The target was a histidine kinase from an Anaerolineae bacterium, possibly a single domain of it.

Target sequence: MSEQNLPDPITEKRIEMLRQQLADLKKRLPAHSISPALMQQMDELEEALQNALARQEQADPKPPTGD

Starting minibinder sequence: SNLGGRRMTEKEMAELAERIVREVAEEEKPEDERELAKASVRRQKEVIEERGLKLSEEDALMFSLALLKALIDYLEERANN

This is the structural model for those sequences.
């Protein structure tokens, strides 16, 4: 069977890699001195990554297996 | 519609983010970490507009992550000194 050779948009795997990098950065923050503004920026980025993941799932429709 | 902007590499985003944070810290002299972060985000948006950067969704996410990393690196460097 032939494989798909078309260039894909941002993939679920790449989005997850970015989410992992953000999680690693969150681990570097000292728990007792994190500024609210920095936390807000991290939350906004995490939300943006989650939205991109949801959009990727919508843009890659799966064939229905049920009736 | 103006699509003339260049696409930045990941390395270029990291270097620009580091420069943004350093310049904000040195030029604007924010009062604390909160103001540094706010000013750095504002400067990032200004740089995007000034350079006419056309960022894809992935590039925008990568640049935001690069800025966060640069902020954390800067704060850690200051805390260790």
């Amino acid at each position: 069977m032939s494989e798909q050779n078309l260039p894909d948009p941002i993939t679920e795997k790449r989005i997850e890699m970015l989410r992992q990098q953000l999680a690693d950065l969150k681990k570097r923050l000292p728990a007792h001195s994190i500024s609210p503004a920095l936390m807000q920026q991290m939350d906004e980025l995490e939300e943006a990554l989650q939205n991109a993941l949801a959009r990727q799932e919508q843009a890659d429709p799966k064939p229905p297996t049920g009736d | 519609s103006n699509l003339g902007g260049r696409r930045m590499t990941e390395k270029e985003m990291a270097e620009l983010a580091e420069r943004i944070v350093r310049e904000v810290a040195e030029e604007e002299k924010p009062e604390d970490e909160r103001e540094l972060a706010k000013a750095s985000v504002r400067r990032q948006k200004e740089v995007i507009e000034e350079r006419g950067l056309k960022l894809s969704e992935e590039d925008a996410l990568m640049f935001s992550l690069a800025l966060l990393k640069a902020l954390i690196d800067y704060l850690e460097e200051r805390a260790n000194n």

All structures and binding effects described here were computed rather than measured.

## Design 1: Ala37Val/Lys69Gln/Ile72Met

With Ala37Val/Lys69Gln/Ile72Met, computed binding rose sharply over the starting binder, and this design became the reference, the running best on which further swaps were made. Binder Ala37 had only grazed target Ala37, whereas valine rested against both that residue and Leu38. Gln69 kept the lysine's contact with target Leu25 but removed a positive charge near target Arg28. Met72 retained target Leu25 and Leu29 while giving up Arg28 and Leu38. Better nonpolar packing and relief of repulsion were both plausible causes, though no swap was tested alone.

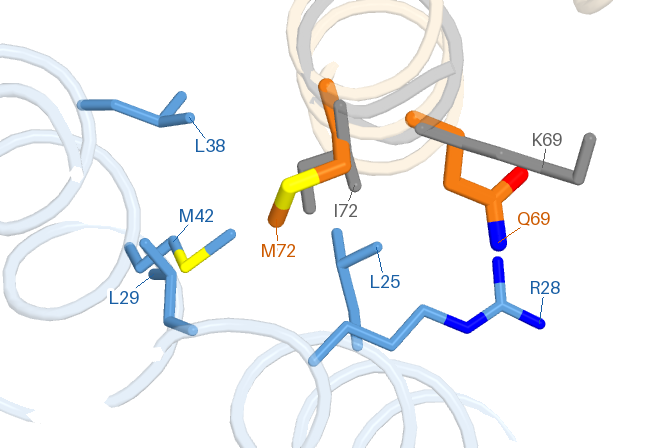
Ile72Met and Lys69Gln near target Leu25, Arg28 and Leu29, with old side chains in gray, new ones in orange and target residues in blue. The close-ups each come from a single predicted structure, whose polar contacts are dashed; the discussion ignores those that don't recur across predictions.

## Design 2: Lys38Arg

Lys38Arg left the ranking essentially unchanged and was not kept. Neither side chain made a lasting contact with the target, so exchanging one long, positive residue for another probably mattered little at this point on the binder's second helix.

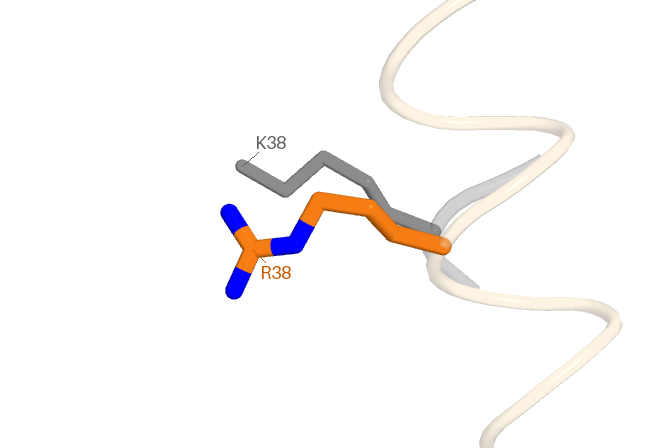
Lys38Arg, with no target residue near enough to be drawn.

## Design 3: Val41Gly/Glu57Ala/Leu71Phe

Val41Gly/Glu57Ala/Leu71Phe ranked lower than the reference. Glycine gave up the valine's packing against target Gln41, and alanine, in the binder's third helix, removed a salt bridge to target Arg55. Phe71 met target Leu38 as leucine had. Binder Val37 also moved from target Ala37 and Leu38 to Gln41. Any of these losses could have contributed, as could glycine's tendency to loosen a helix.

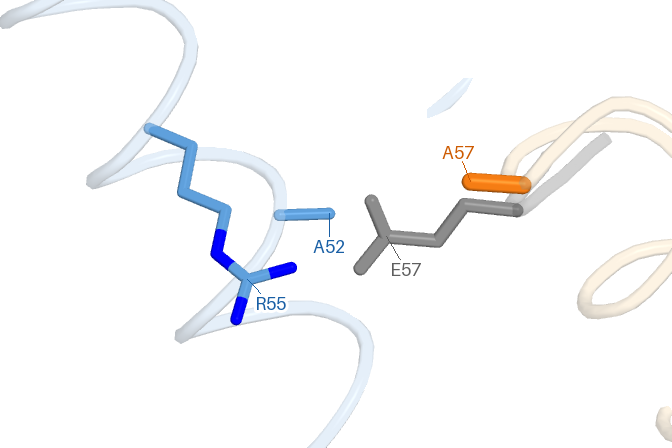
Glu57Ala beside target Ala52 and Arg55.

## Design 4: Glu57Leu/Met62Val/Leu68Glu

Glu57Leu/Met62Val/Leu68Glu was predicted to impair binding severely, and the binder could not be placed reliably on the target. In the reference, Glu57 paired with target Arg55, Met62 touched target Leu18, and Leu68 lay among target Gln41, Met42 and Leu45. Putting a carboxylate into that last, largely nonpolar site was a likely cost, but it could not be separated from the other swaps.

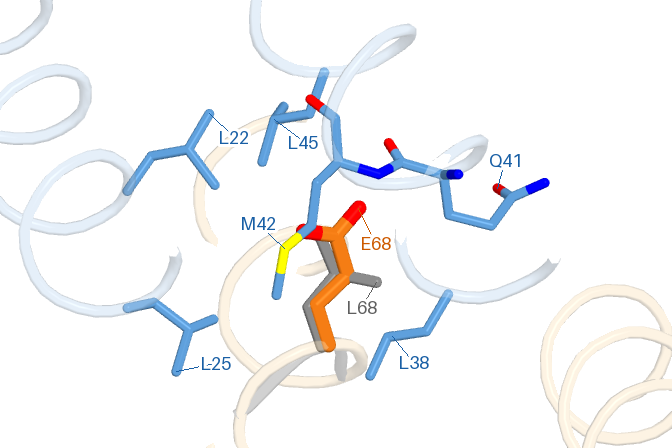
Leu68Glu laid onto the reference pose, near target Gln41, Met42 and Leu45.

## Design 5: Glu57Asp/Asp59Pro/Ser64Thr

Computed binding fell steeply with Glu57Asp/Asp59Pro/Ser64Thr. Asp57 kept the negative charge but lost the salt bridge to target Arg55, perhaps for lack of reach. Binder position 59 had no stable partner before or after, and Thr64 touched target Leu45 as serine had. The binder also shifted on the target, possibly because proline, which lacks a backbone amide hydrogen, disturbed the third helix.

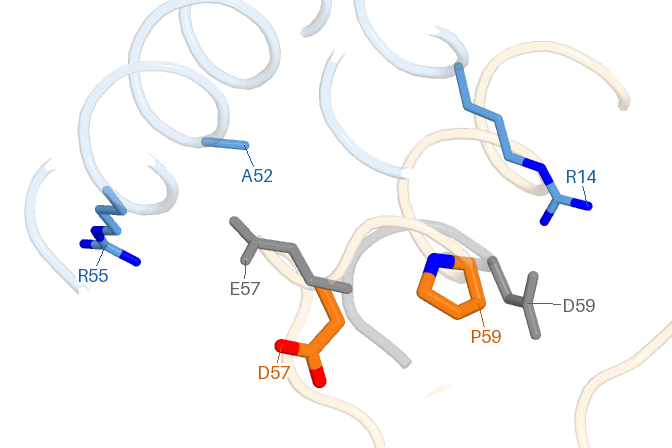
Glu57Asp and Asp59Pro with target Arg14, Ala52 and Arg55.

## Design 6: Leu61Phe/Leu65Lys

The pair Leu61Phe/Leu65Lys ranked far worse and gave no dependable model of the complex. Leu61 had rested on target Ala48 and Leu49, and Leu65 on target Gln21, Leu22 and Leu45. The ring might have crowded the first site, but the lysine seemed the likelier problem, since burying a charge among leucines strips it of water without offering a partner.

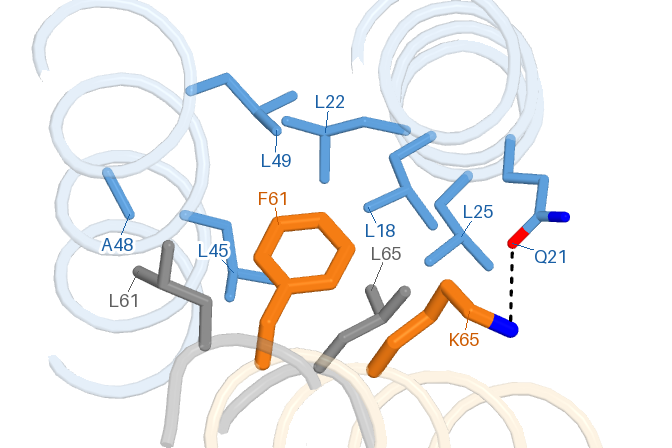
Leu61Phe and Leu65Lys with target Gln21, Leu22, Leu45, Ala48 and Leu49.

## Design 7: Val37Tyr/Glu58His/Met62Tyr

Val37Tyr/Glu58His/Met62Tyr brought computed binding down. Tyr37 exchanged the valine's contacts with target Ala37 and Leu38 for packing and a hydrogen bond with target Gln41, which binder Val41 no longer touched. His58 lay against target Arg14 and Leu18, where glutamate had only brushed Arg14, and Tyr62 stayed on target Leu18. The new contacts may not have repaid the packing lost along the binder's second helix.

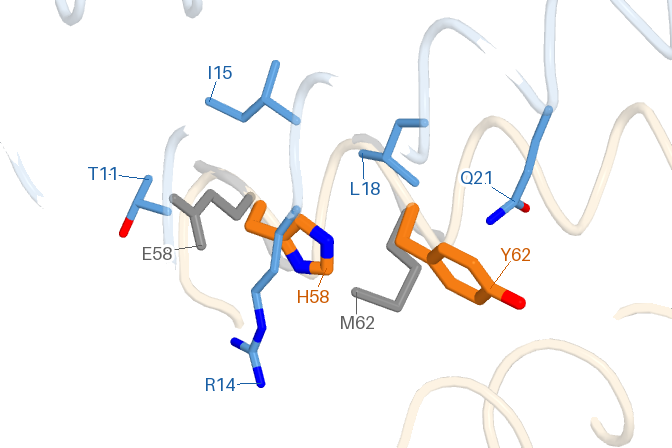
Glu58His and Met62Tyr near target Arg14, Ile15 and Leu18.

## Design 8: Leu65Tyr/Leu71Met/Leu75Ile

Leu65Tyr/Leu71Met/Leu75Ile ranked about level with the reference, which stayed in place. Tyr65 kept target Gln21 and Leu22, lost Leu45 and reached Leu18 and Leu25, while binder Gln69 lost its own contact with Leu25. Met71 still rested on target Leu38, and Ile75 still only skimmed it. Binder position 65 thus appeared to have room for an aromatic ring, which redistributed the packing without evident gain.

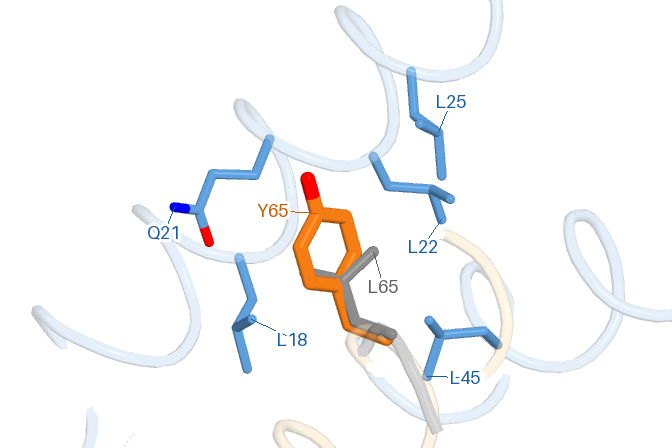
Leu65Tyr among target Leu18, Gln21, Leu22, Leu25 and Leu45.

## Design 9: Val37Tyr/Glu58Gln/Leu68Tyr

A large drop in computed binding followed Val37Tyr/Glu58Gln/Leu68Tyr, and the bound arrangement was too uncertain to assign new contacts. Glu58 had hardly engaged target Arg14, but Val37 had packed against target Ala37 and Leu38, and Leu68 against target Gln41, Met42 and Leu45. The tyrosines may have been too bulky for these sites. Tyr37 had still allowed a defined complex in design 7, which cast suspicion on Tyr68 without isolating it.

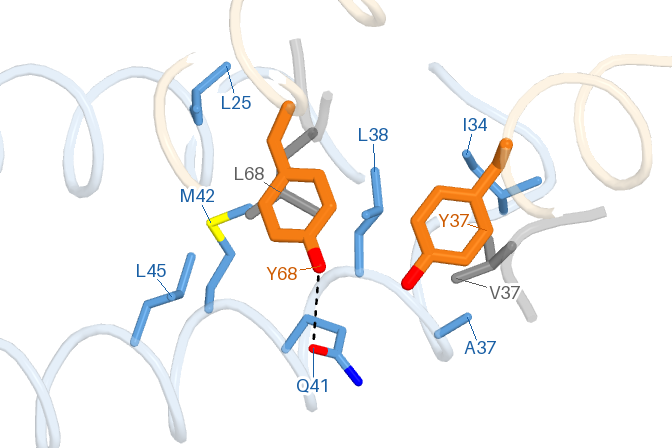
Leu68Tyr and Val37Tyr with target Ala37, Leu38, Gln41, Met42 and Leu45.

## Design 10: Leu65Glu

On its own, Leu65Glu ranked far lower than the reference. The leucine had sat against target Gln21, Leu22 and Leu45, and with glutamate no trustworthy placement emerged. Taken with the lysine of design 6 and the tolerated tyrosine of design 8, this suggested that the site accepted a change of shape much more readily than a charge of either sign.

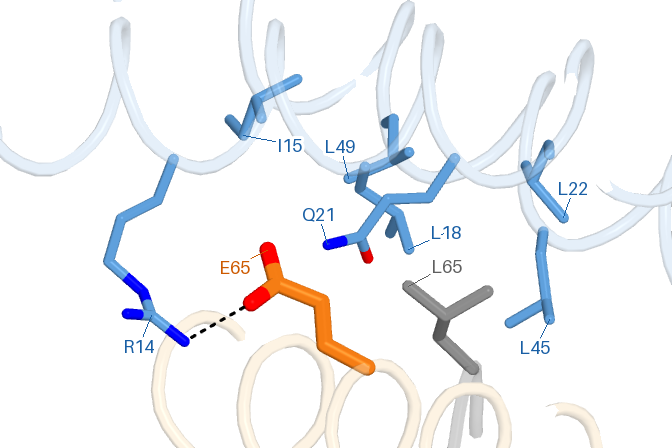
Leu65Glu with target Leu18, Gln21, Leu22 and Leu45.

## Design 11: Glu33Asp/Leu75Met

Glu33Asp/Leu75Met made no appreciable difference to computed binding and was set aside. Glu33 had leaned on target Ser35, whereas the shorter aspartate only grazed target Ser33 and Ser35. Met75 made fuller contact with target Leu38 than leucine had. Either the loss and gain cancelled, or neither position contributed much.

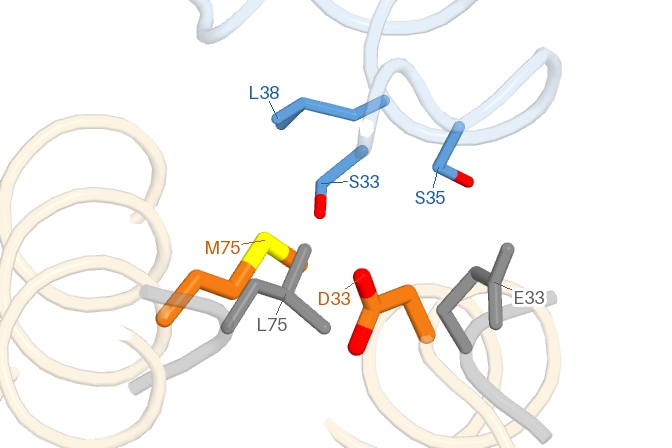
Glu33Asp and Leu75Met with target Ser33, Ser35 and Leu38.

## Design 12: Arg34Asp

Arg34Asp was predicted to improve binding, and this design became the reference. The arginine, in the binder's second helix, had simply lain against target Ala37. Aspartate kept that contact and added hydrogen bonds to target Ser35 and the backbone of Ala37, and binder Lys38 now also touched that alanine. Here a target loop ran into a helix, and the first turn of a helix exposes backbone amides that suit a short, negative side chain. This complementarity probably explained the gain.

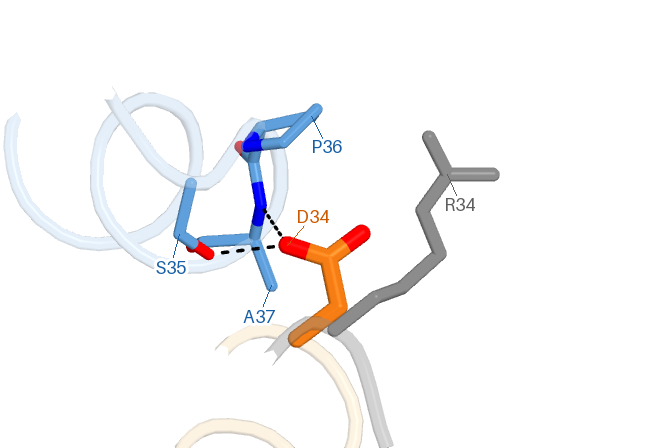
Arg34Asp beside target Ser35, Pro36 and Ala37.

## Design 13: Ser1Thr/Glu33Thr

Ser1Thr/Glu33Thr ranked about the same as the new reference and was not carried forward. The binder's first residue had no stable target contact in either form. Thr33 settled against target Ser35, which glutamate only brushed in this reference, while binder Leu71 lost target Leu38. As in design 11, closeness between binder position 33 and the target loop seemed to count for little.

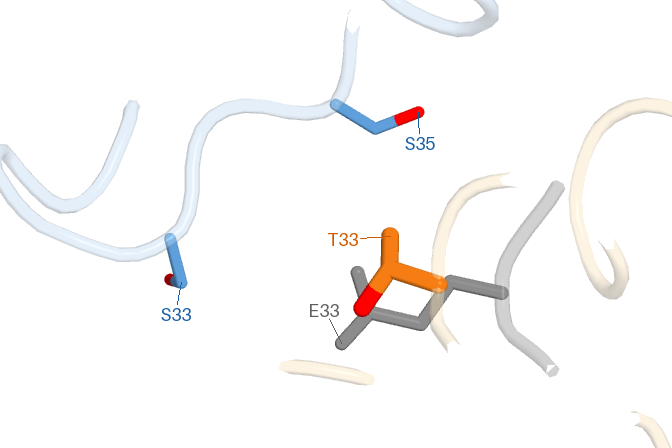
Glu33Thr near target Ser33 and Ser35.

## Design 14: Ser56Arg

Computed binding held steady with Ser56Arg, so the serine was retained. It had made no persistent target contact from its loop, whereas arginine formed a salt bridge with target Asp8. Such a pair may yield little when it competes with water and requires a flexible side chain to be held still.

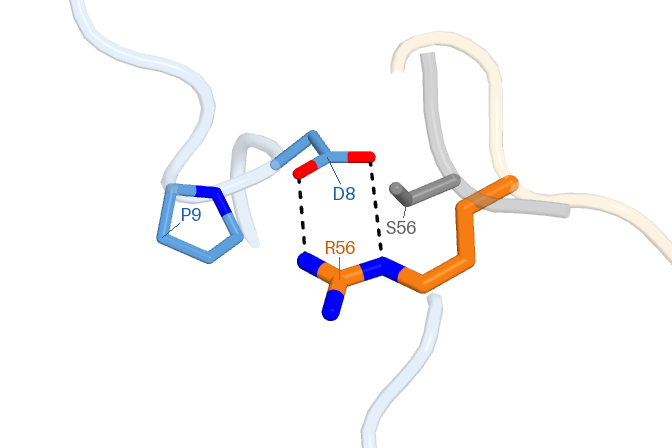
Ser56Arg with target Asp8 and Pro9.

## Design 15: Leu61Phe

Leu61Phe alone ranked on a par with the reference and was not adopted. The ring kept the leucine's contacts with target Ala48 and Leu49 and extended to Ile10, Leu18 and Ala52, but binder Leu68 lost target Leu45, perhaps offsetting the gain. Although the reference had since changed, this tolerance pointed to Leu65Lys as the main liability in design 6.

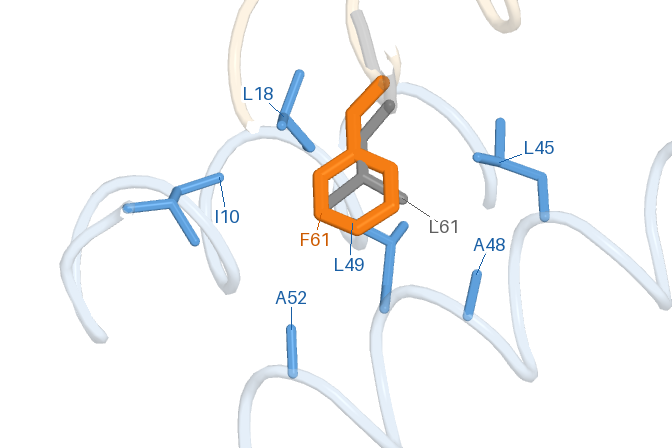
Leu61Phe among target Ile10, Leu18, Leu45, Ala48, Leu49 and Ala52.

## Design 16: Ser1Gly/Arg7Ile/Glu58Gln

Ser1Gly/Arg7Ile/Glu58Gln had no clear effect on the ranking, and the reference stood. Binder position 1 remained unengaged, and Ile7 lost the arginine's salt bridge to target Asp8. Glu58, which in this reference touched target Ile10 and paired with Arg14, gave way to a glutamine hydrogen-bonded to target Thr11. These salt bridges appeared dispensable, although new packing of binder Leu61 and Leu65 against target Leu45 and Leu18, respectively, may have compensated.

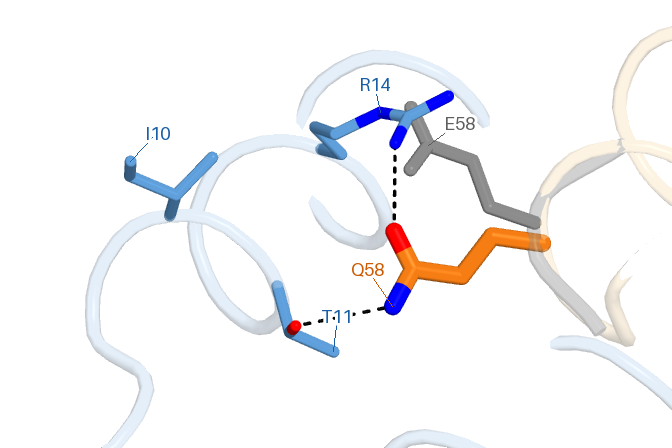
Glu58Gln near target Ile10, Thr11 and Arg14.

## Design 17: Glu33Lys/Leu61Val

Glu33Lys/Leu61Val was predicted to impair binding. Lys33, like glutamate, only skimmed target Ser33 and Ser35. Val61 kept target Leu49 and traded Ala48 for Leu18 and Leu45, while binder Leu71 lost target Leu38. The contacts did not clearly explain the decline. Valine's poorer fit to helical geometry and the charge reversal next to binder Asp34 were both possible causes.

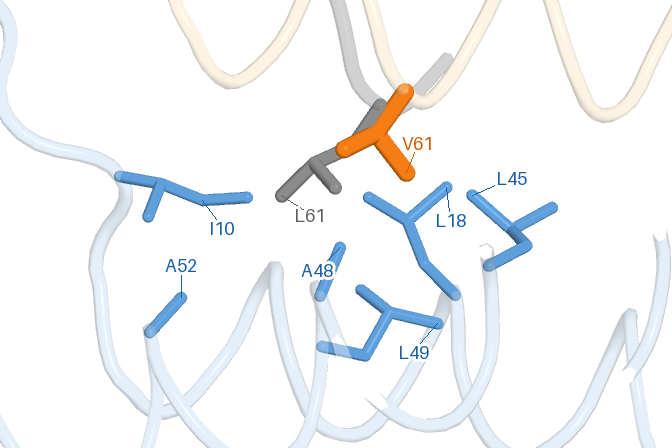
Leu61Val with target Leu18, Leu45, Ala48 and Leu49.

## Design 18: Met62Ala/Ser64Arg

Met62Ala/Ser64Arg ranked higher, and both swaps were kept. Ala62 still touched target Leu18 despite its smaller size. Where Ser64 had scarcely reached target Leu45, arginine lay against it and hydrogen-bonded to target Gln41, a role suited to its long aliphatic stem and polar tip. Binder Glu58 moved from target Ile10 and Arg14 to Thr11 and Ile15, losing its salt bridge, and binder Arg7 came near the like charge of target Arg14. The contacts of Arg64 offered the simplest explanation for the gain, but neither swap was tested alone.

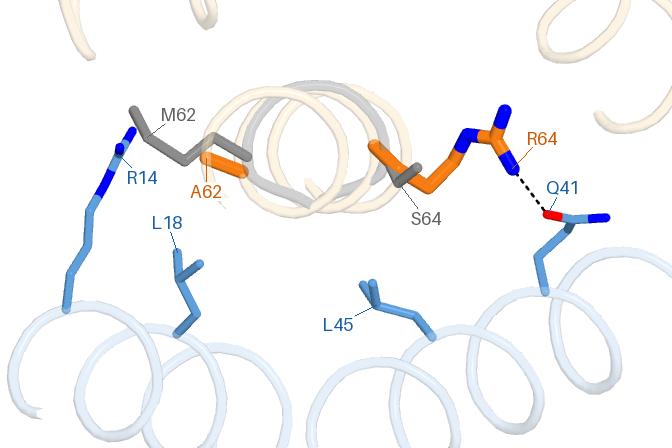
Met62Ala and Ser64Arg with target Arg14, Leu18, Gln41 and Leu45.

## The final design and the target's preferences

Design 18 was the best overall and ranked far above the starting binder, from which it differed by Arg34Asp/Ala37Val/Met62Ala/Ser64Arg/Lys69Gln/Ile72Met.

Final sequence: SNLGGRRMTEKEMAELAERIVREVAEEEKPEDEDELVKASVRRQKEVIEERGLKLSEEDALAFRLALLQALMDYLEERANN

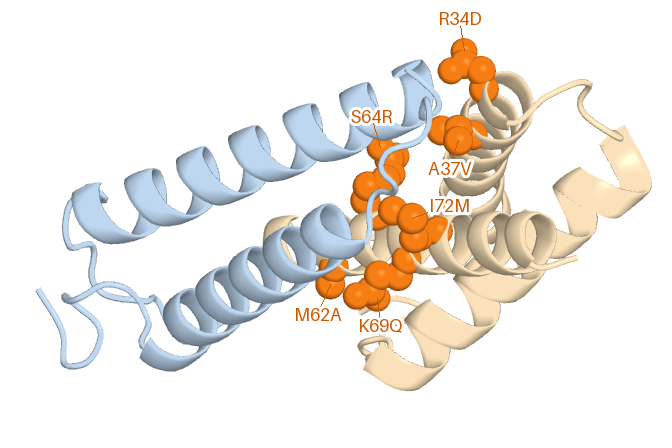
The final complex, with the target in pale blue, the binder in pale orange and side chains that differ from the start as orange spheres.

The predictions favored a nonpolar face on the binder's third helix, with Leu61, Leu65, Leu68 and Met72 covering target Leu18, Leu22, Leu25, Leu29, Met42, Leu45 and Leu49. Aromatic rings were tolerated at binder positions 61 and 65 without benefit, and alanine sufficed at 62. Charge at 65 was the clearest thing to avoid. Designs with glutamate or tyrosine at 68, tyrosine at 37, glycine at 41, proline at 59 or valine at 61 also ranked lower, though each carried other swaps.

Around this core, the best-supported preference was for binder Asp34, hydrogen-bonded to target Ser35 and the backbone of Ala37. In combination with other swaps, the predictions also favored a compact nonpolar Val37, an Arg64 reaching target Gln41 and a neutral Gln69 near target Arg28, which paired with binder Asp73 and Glu76. Salt bridges to target Asp8 and Arg14 seemed to add little, whereas every design that replaced binder Glu57 ranked worse, tentatively favoring a glutamate there to reach target Arg55.